The target was an Immunity 22 family protein from Bacillaceae. Its site spanned strands, loops and helices, mixing acidic side chains with aromatic and aliphatic ones.

Target sequence: MKEKVSIWVGNFESKDEFLNYTNTEYTEDGDSISSNFEKDFNLIYYDRDLIEKEWVSQSKNNIKDLLKDFSYIDQLIQQFNYTNCEKKFNAAILIYNMEYNAKERKVKFKSNELEFVGVYQYRISIDDRW

Starting nanobody: QVQLQESGGGLVQAGGSLRLSCAASGNNVLRLIMGWYRQAPGKEREFVAGIQLYVTGYADSVKGRFTISRDNAKNTVYLQMNSLKPEDTAVYYCAARRHDDPELYWGQGTQVTVSS

Structure prediction before any mutation:
């Protein structure tokens, strides 16, 4: 089964700034309140249980190193263009089973920034016997 | 290393329900392929249900009765077992692995007993 994942990378001054920007909050009744990330990128229809995100204290100049512990990096690594990355990043967001195609590509606010990198492919295989 | 702790087993009458929990530590459950196996006395351990990201799979014997789910905030996977039958009596094991590593990590198991 061929699946799609949407990837953002960015720079955030601190872990708290990153989490405040990306965390979805909920009402007492369990209704979600959109994060600023979701608002800025017009993310309306995606599964919030399929978001994987991380902030690291030491910026990386290679997206492979930034994503080394993320799910499916072994399949995604062949699709990255590592030789053209001059900029360092300390944050990443992956949304699985989602093909981002909205117009917003980059946001900046205060000393923080986040940029959409692209849509990549990966495979899921579950054998009912494993 | 991943550690897994099952809970929620017990004795239930046929037609009843139970929910098993598997709390994980050492890795995020979103990053894991997780599942449930069971072993009845005198039988081999058999696959029950599995979850990887949003994809789920079930053994034919439990389809429509059992539901696997994941709560990322609690780092826990659940098995909701409805319409239980005496044939479902077994020790239920949580299992996990990373998608790039064939090594399975196992919990200690929780007993489910369905009486008629």
């Amino acid at each position: 089964m061929k699946e799609k994942v949407s990837i953002w990378v960015g720079n955030f001054e601190s872990k708290d700034e990153f989490l405040n920007y990306t965390n979805t909050e909920y009402t007492e009744d369990g209704d979600s309140i959109s994060s600023n990330f979701e608002k800025d990128f017009n993310l309306i229809y995606y599964d919030r249980d399929l978001i994987e995100k991380e902030w690291v204290s030491q910026s990386k100049n290679n997206i492979k190193d930034l994503l080394k512990d993320f799910s499916y990096i072994d399949q995604l690594i062949q699709q990255f263009n590592y030789t053209n990355c001059e900029k360092k990043f300390n944050a990443a967001i992956l949304i699985y089973n989602m093909e981002y195609n909205a117009k917003e590509r980059k946001v900046k606010f205060k000393s923080n920034e986040l940029e959409f990198v692209g849509v990549y492919q990966y495979r899921i295989s579950i054998d009912d016997r494993w | 290393q991943v550690q897994l702790q099952e809970s929620g087993g017990g004795l239930v009458q046929a037609g009843g329900s139970l929910r098993l929990s598997c709390a994980a530590s050492g890795n995020n459950v979103l990053r894991l392929i997780m599942g449930w196996y069971r072993q009845a006395p005198g039988k081999e351990r058999e696959f029950v249900a599995g979850i990887q990201l949003y994809v789920t799979g079930y053994a034919d014997s439990v389809k429509g009765r059992f539901t696997i789910s994941r709560d990322n905030a609690k780092n826990t996977v659940y098995l909701q077992m409805n319409s239980l039958k005496p044939e479902d009596t077994a020790v239920y094991y949580c299992a996990a692995r990373r998608h790039d590593d064939p090594e399975l990590y196992w919990g200690q198991g929780t007993q489910v007993t369905v009486s008629s």

All structures and binding outcomes here were computed, not measured in a laboratory. Numbering is sequential along each chain. Each design was made from the working design, the best so far, initially the starting nanobody.

## Design 1: Y54F, H99S

With Y54F and H99S, the predicted interface was worse than the working design's. The mutations removed a hydroxyl from the binder's CDR2 loop and a ring from CDR3. Neither nanobody could be placed reliably on the target, so contacts offered no explanation.

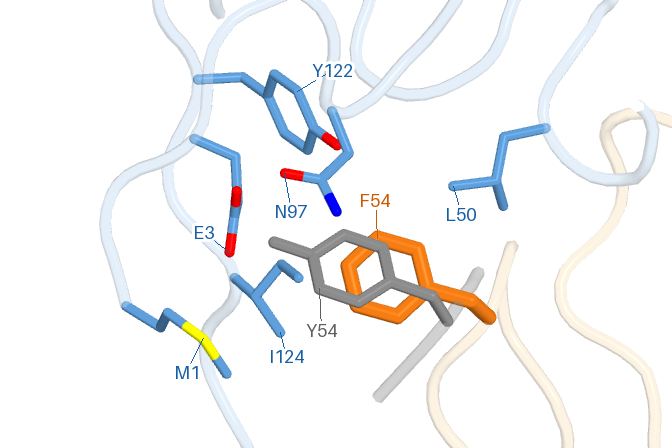
Y54F near target E3, L50, N97 and I124, with the old side chain gray, the new one orange and target residues blue. In every panel, a dashed line is a polar contact in that particular model; the text goes by what most predictions agree on, which may be fewer bonds.

## Design 2: Q52V, Y54W

Q52V and Y54W were predicted to impair binding. They gave CDR2 a nonpolar side chain and a larger ring, but the binding geometry remained uncertain.

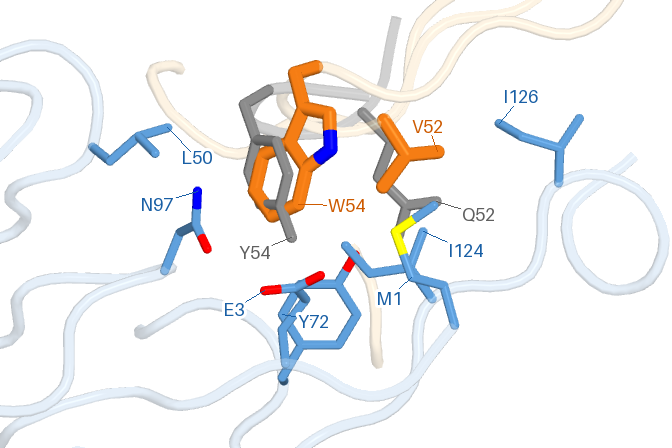
Y54W and Q52V near target L50, Y72, N97 and I124.

## Design 3: R31H, I33S, D100P

The set R31H, I33S and D100P underperformed the working design in the prediction. CDR1 lost a positive charge and a hydrophobic side chain, and CDR3 traded an acid for proline. There was still no dependable pose to interpret.

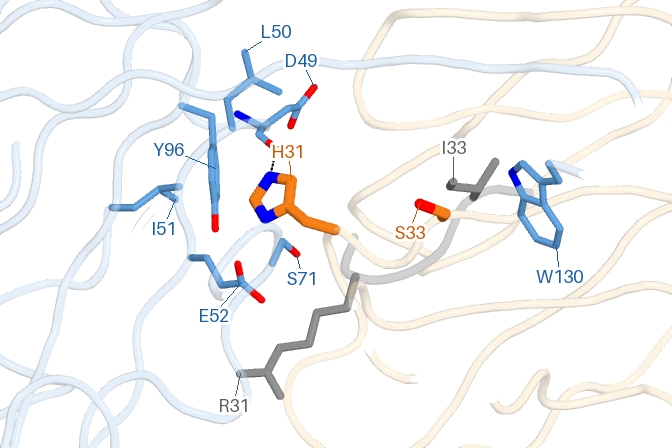
R31H and I33S near target L50, E52, S71 and W130.

## Design 4: A96M, H99Y

For A96M and H99Y, the modelled interface was about as good as the working design's. Enlarging these CDR3 residues left the placement unresolved, and the starting nanobody was kept.

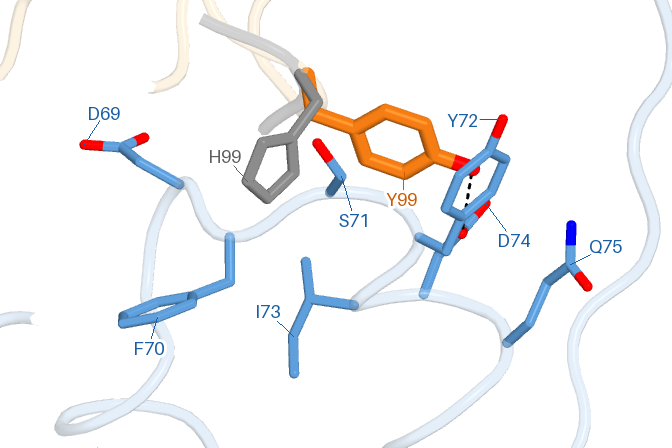
H99Y near target S71, Y72 and D74, with the old binder laid onto the new pose.

## Design 5: Q52E, H99T

Q52E and H99T were worth a look, because they improved predicted binding. A well-defined pose emerged. Binder E52 hydrogen-bonded to target Y72 and the backbone of S125 and I126, and rested against I124 and I126. Binder T99 lay against target Y72 and hydrogen-bonded to its backbone.

A carboxylate readily accepts hydrogen bonds from backbone amides, which may have anchored CDR2, though neither mutation was tested alone. This became the working design.

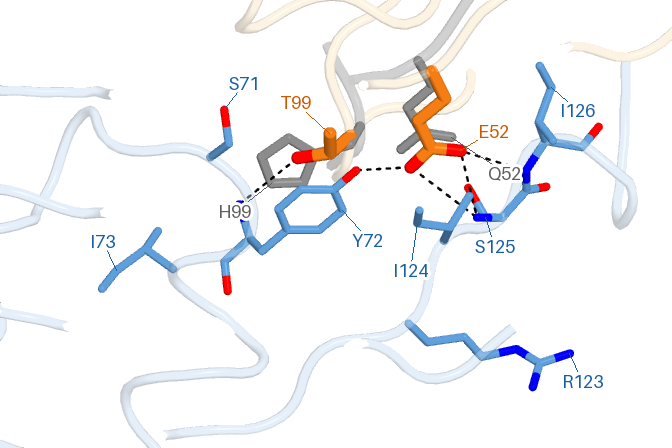
Q52E and H99T near target Y72, I124, S125 and I126.

## Design 6: R31K, Y54W, D100I

The set R31K, Y54W and D100I far outperformed the working design in the prediction. Binder D100 had sat against the like-charged target D74, whereas I100 packed against target Y72 and I73, plausibly replacing repulsion with hydrophobic contact.

Binder W54 kept tyrosine's packing against target E3, L50, N97 and I124 but lost its hydrogen bond to E3. Binder K31 retained the salt bridge to target E52, though here it lacked arginine's links to E54 and the D69 backbone. All three mutations were carried forward, their separate contributions unknown.

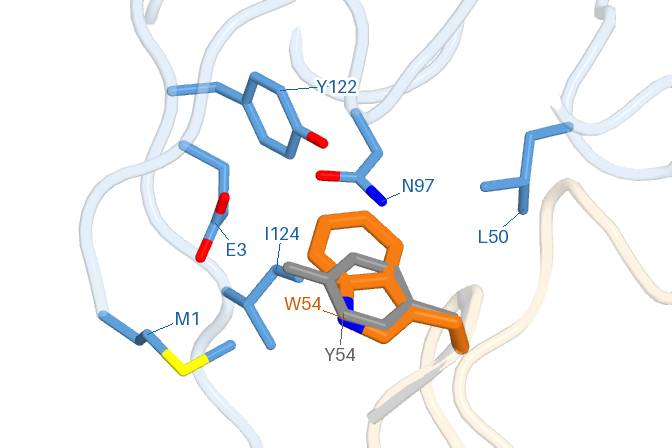
Y54W near target E3, L50, N97 and I124.

## Design 7: L30I, W54S

With L30I and W54S, the computed interface was worse than the working design's. In CDR1, I30 touched target L50 and E52 as leucine had. Binder S54 hydrogen-bonded to target N97 but gave up the ring's broad packing, and neighbouring binder L53 and V55 also lost contacts. A looser CDR2 seemed the likely cost.

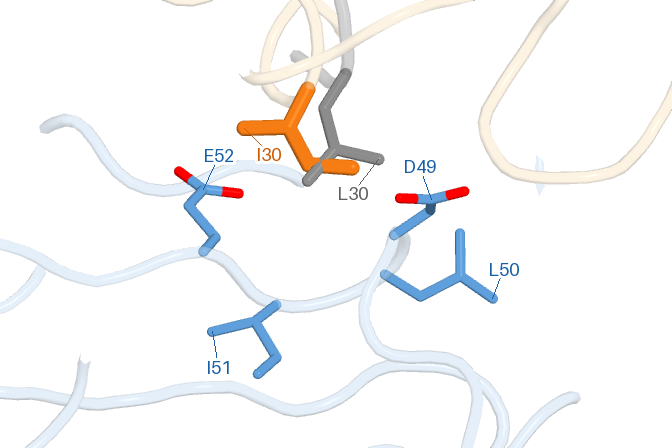
L30I near target D49, L50, I51 and E52.

## Design 8: L30I, M34V

L30I and M34V, both in CDR1, were predicted to improve binding. Binder I30 kept contact with target E52 but not L50, and V34 lost methionine's glancing contact with target W130. Elsewhere, binder R70 and R98 gained hydrogen bonds to the target backbone at D49 and D69, respectively. The local contacts did not explain the gain, so the loops may have settled differently. Both mutations joined the working design.

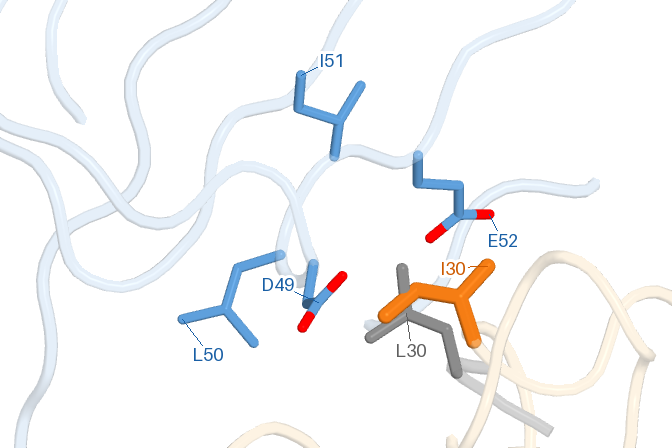
L30I beside target D49, L50, I51 and E52.

## Design 9: I51L, R97G

The pair I51L and R97G fell far behind the working design in the prediction. Binder position 51, in CDR2, only grazed the target before and after. R97G removed a positive charge near target R129, seemingly a relief, but the pose shifted and binder K31 lost its salt bridge to target E52. Either original residue might have supported loop shape.

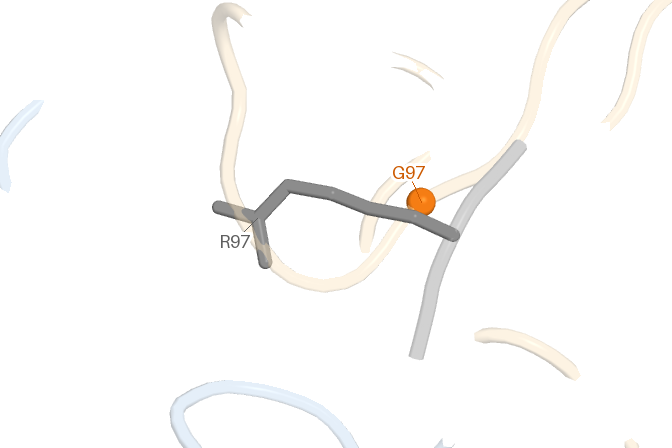
R97G with the old binder laid onto the new pose and no target residue close enough to draw.

## Design 10: K31Y, T99S, P102D

For K31Y, T99S and P102D, the predicted interface was far worse than the working design's. There, binder K31 formed salt bridges with both target E52 and E54. Neutral Y31 lay against target I51 and E52 but could not pair charges, a plausible cause of the drop. Binder S99 kept its contacts with target Y72 but lost S71, while position 102 made no lasting contact either way.

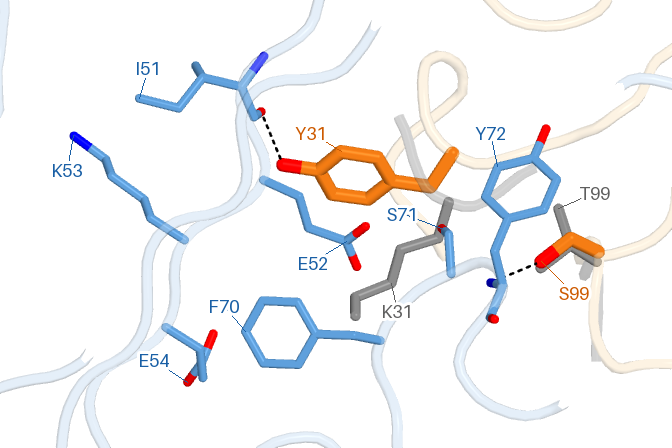
K31Y and T99S near target I51, E52, E54, S71 and Y72.

## Design 11: G50D, R98K, I100L

G50D, R98K and I100L were worth a look, because they greatly impaired predicted binding. In CDR2, where glycine had only brushed the target, D50 gained a salt bridge to target R129 and a hydrogen bond to W130. Binder L100 kept isoleucine's partners and added target D74. However, binder K98 lost the bond to the target D69 backbone, and framework F47 lost target W130. Those losses, or the cost of burying an acid, may have outweighed the gains.

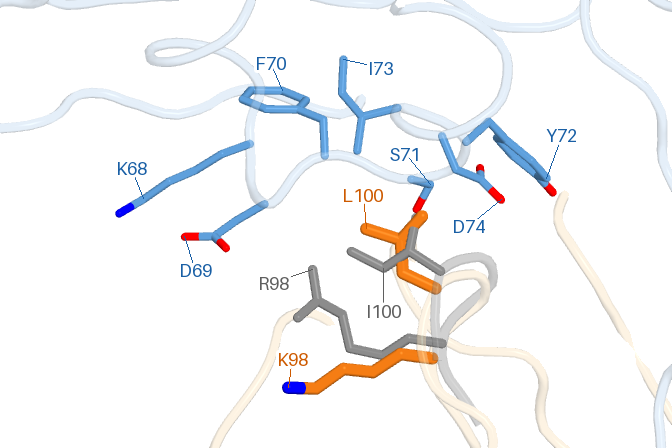
I100L and R98K near target D69, Y72, I73 and D74.

## Design 12: E52V, T99D, I100T

The set E52V, T99D and I100T underperformed the working design in the model. Binder V52 touched target I126 and W130 but could not make glutamate's hydrogen bonds. Binder D99 held target Y72 but lost S71, and T100 only skimmed target D74 instead of packing against Y72 and I73. Both polar and hydrophobic losses probably contributed.

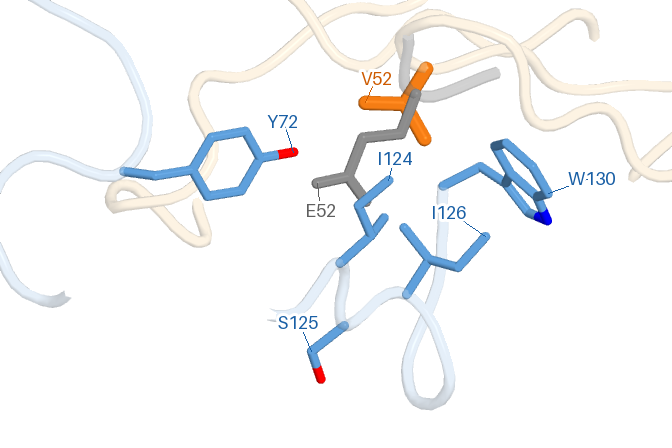
E52V near target Y72, S125, I126 and W130.

## Design 13: G50F, T99Y

With G50F and T99Y, the modelled interface was far worse than the working design's. Binder F50 packed against target I126 and W130, which glycine had scarcely reached. Binder Y99 traded the hydrogen bond to the target Y72 backbone for one to Q75, and binder I100 lost its packing. The added rings may have crowded CDR3 out of position.

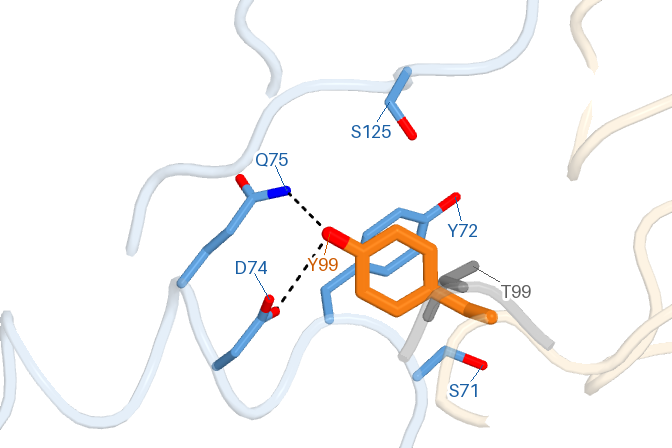
T99Y near target S71, Y72, D74 and Q75.

## Design 14: L53Y, R97K

L53Y and R97K were predicted to impair binding severely, and the nanobody no longer had a reliable placement. In CDR2, L53 had nestled among target L50, Y72, Y96, Y122 and I124, where tyrosine may have been too large or polar. R97K preserved the charge but could not be ruled out.

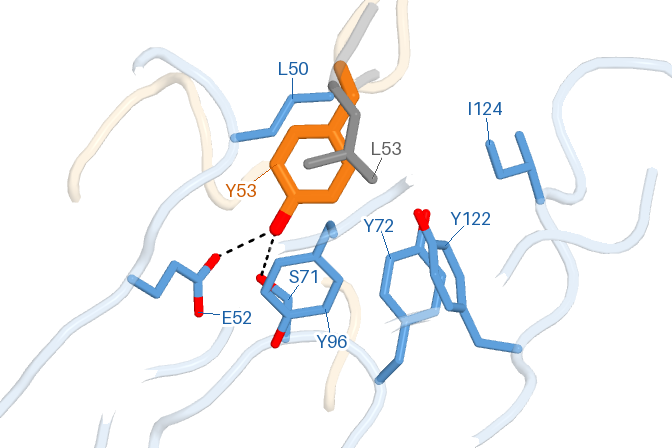
L53Y near target L50, Y72, Y96, Y122 and I124.

## Design 15: K31R, W54G

The pair K31R and W54G fell far short of the working design in the prediction, leaving the pose uncertain. Arginine at binder position 31 had formed salt bridges in design 5, so suspicion fell mainly on losing tryptophan's packing against target E3, L50, N97 and I124.

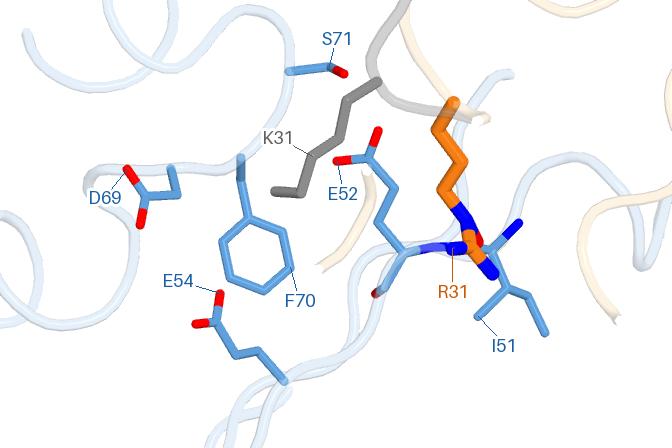
K31R near target E52, E54 and D69.

## The best design

Design 8 was the best overall, with predicted binding far better than the start. It carried L30I, R31K, M34V, Q52E, Y54W, H99T and D100I.

Final sequence: QVQLQESGGGLVQAGGSLRLSCAASGNNVIKLIVGWYRQAPGKEREFVAGIELWVTGYADSVKGRFTISRDNAKNTVYLQMNSLKPEDTAVYYCAARRTIDPELYWGQGTQVTVSS

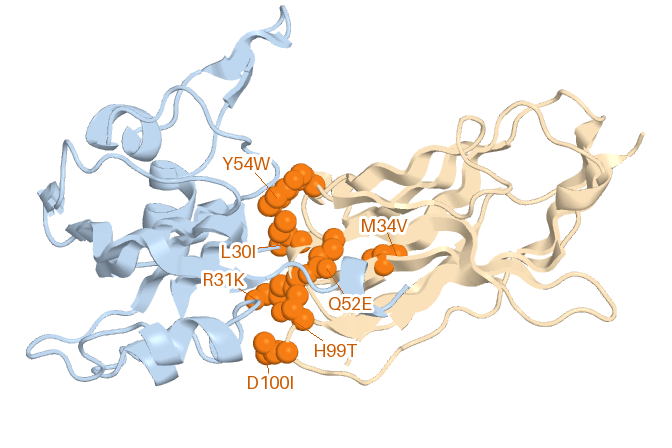
The final complex, with the target pale blue, the binder pale orange and side chains that differ from the start as orange spheres.

## What this target wanted

Because mutations came in groups, preferences at single positions remained inferences. In CDR2, the predictions favored glutamate at 52 to hydrogen-bond with target Y72 and the S125–I126 backbone, leucine at 53 in the hydrophobic cluster, and a large aromatic at 54, flanked by V55.

In CDR1, they favored a positive charge at 31 facing target E52 and E54, alongside the binder pair I30 and V34. In CDR3, they favored arginine at 98 and compact threonine at 99 for bonds to the target backbone, and isoleucine at 100 against target Y72 and I73. Framework F47 met target W130, while framework R70 and N72 bonded to the target D49 backbone.

The predictions disfavored combinations that enlarged binder positions 50 or 53, shrank 54, neutralized 31 or replaced R97, and an acid at 100 looked costly. New contacts did not reliably compensate for disturbing established ones.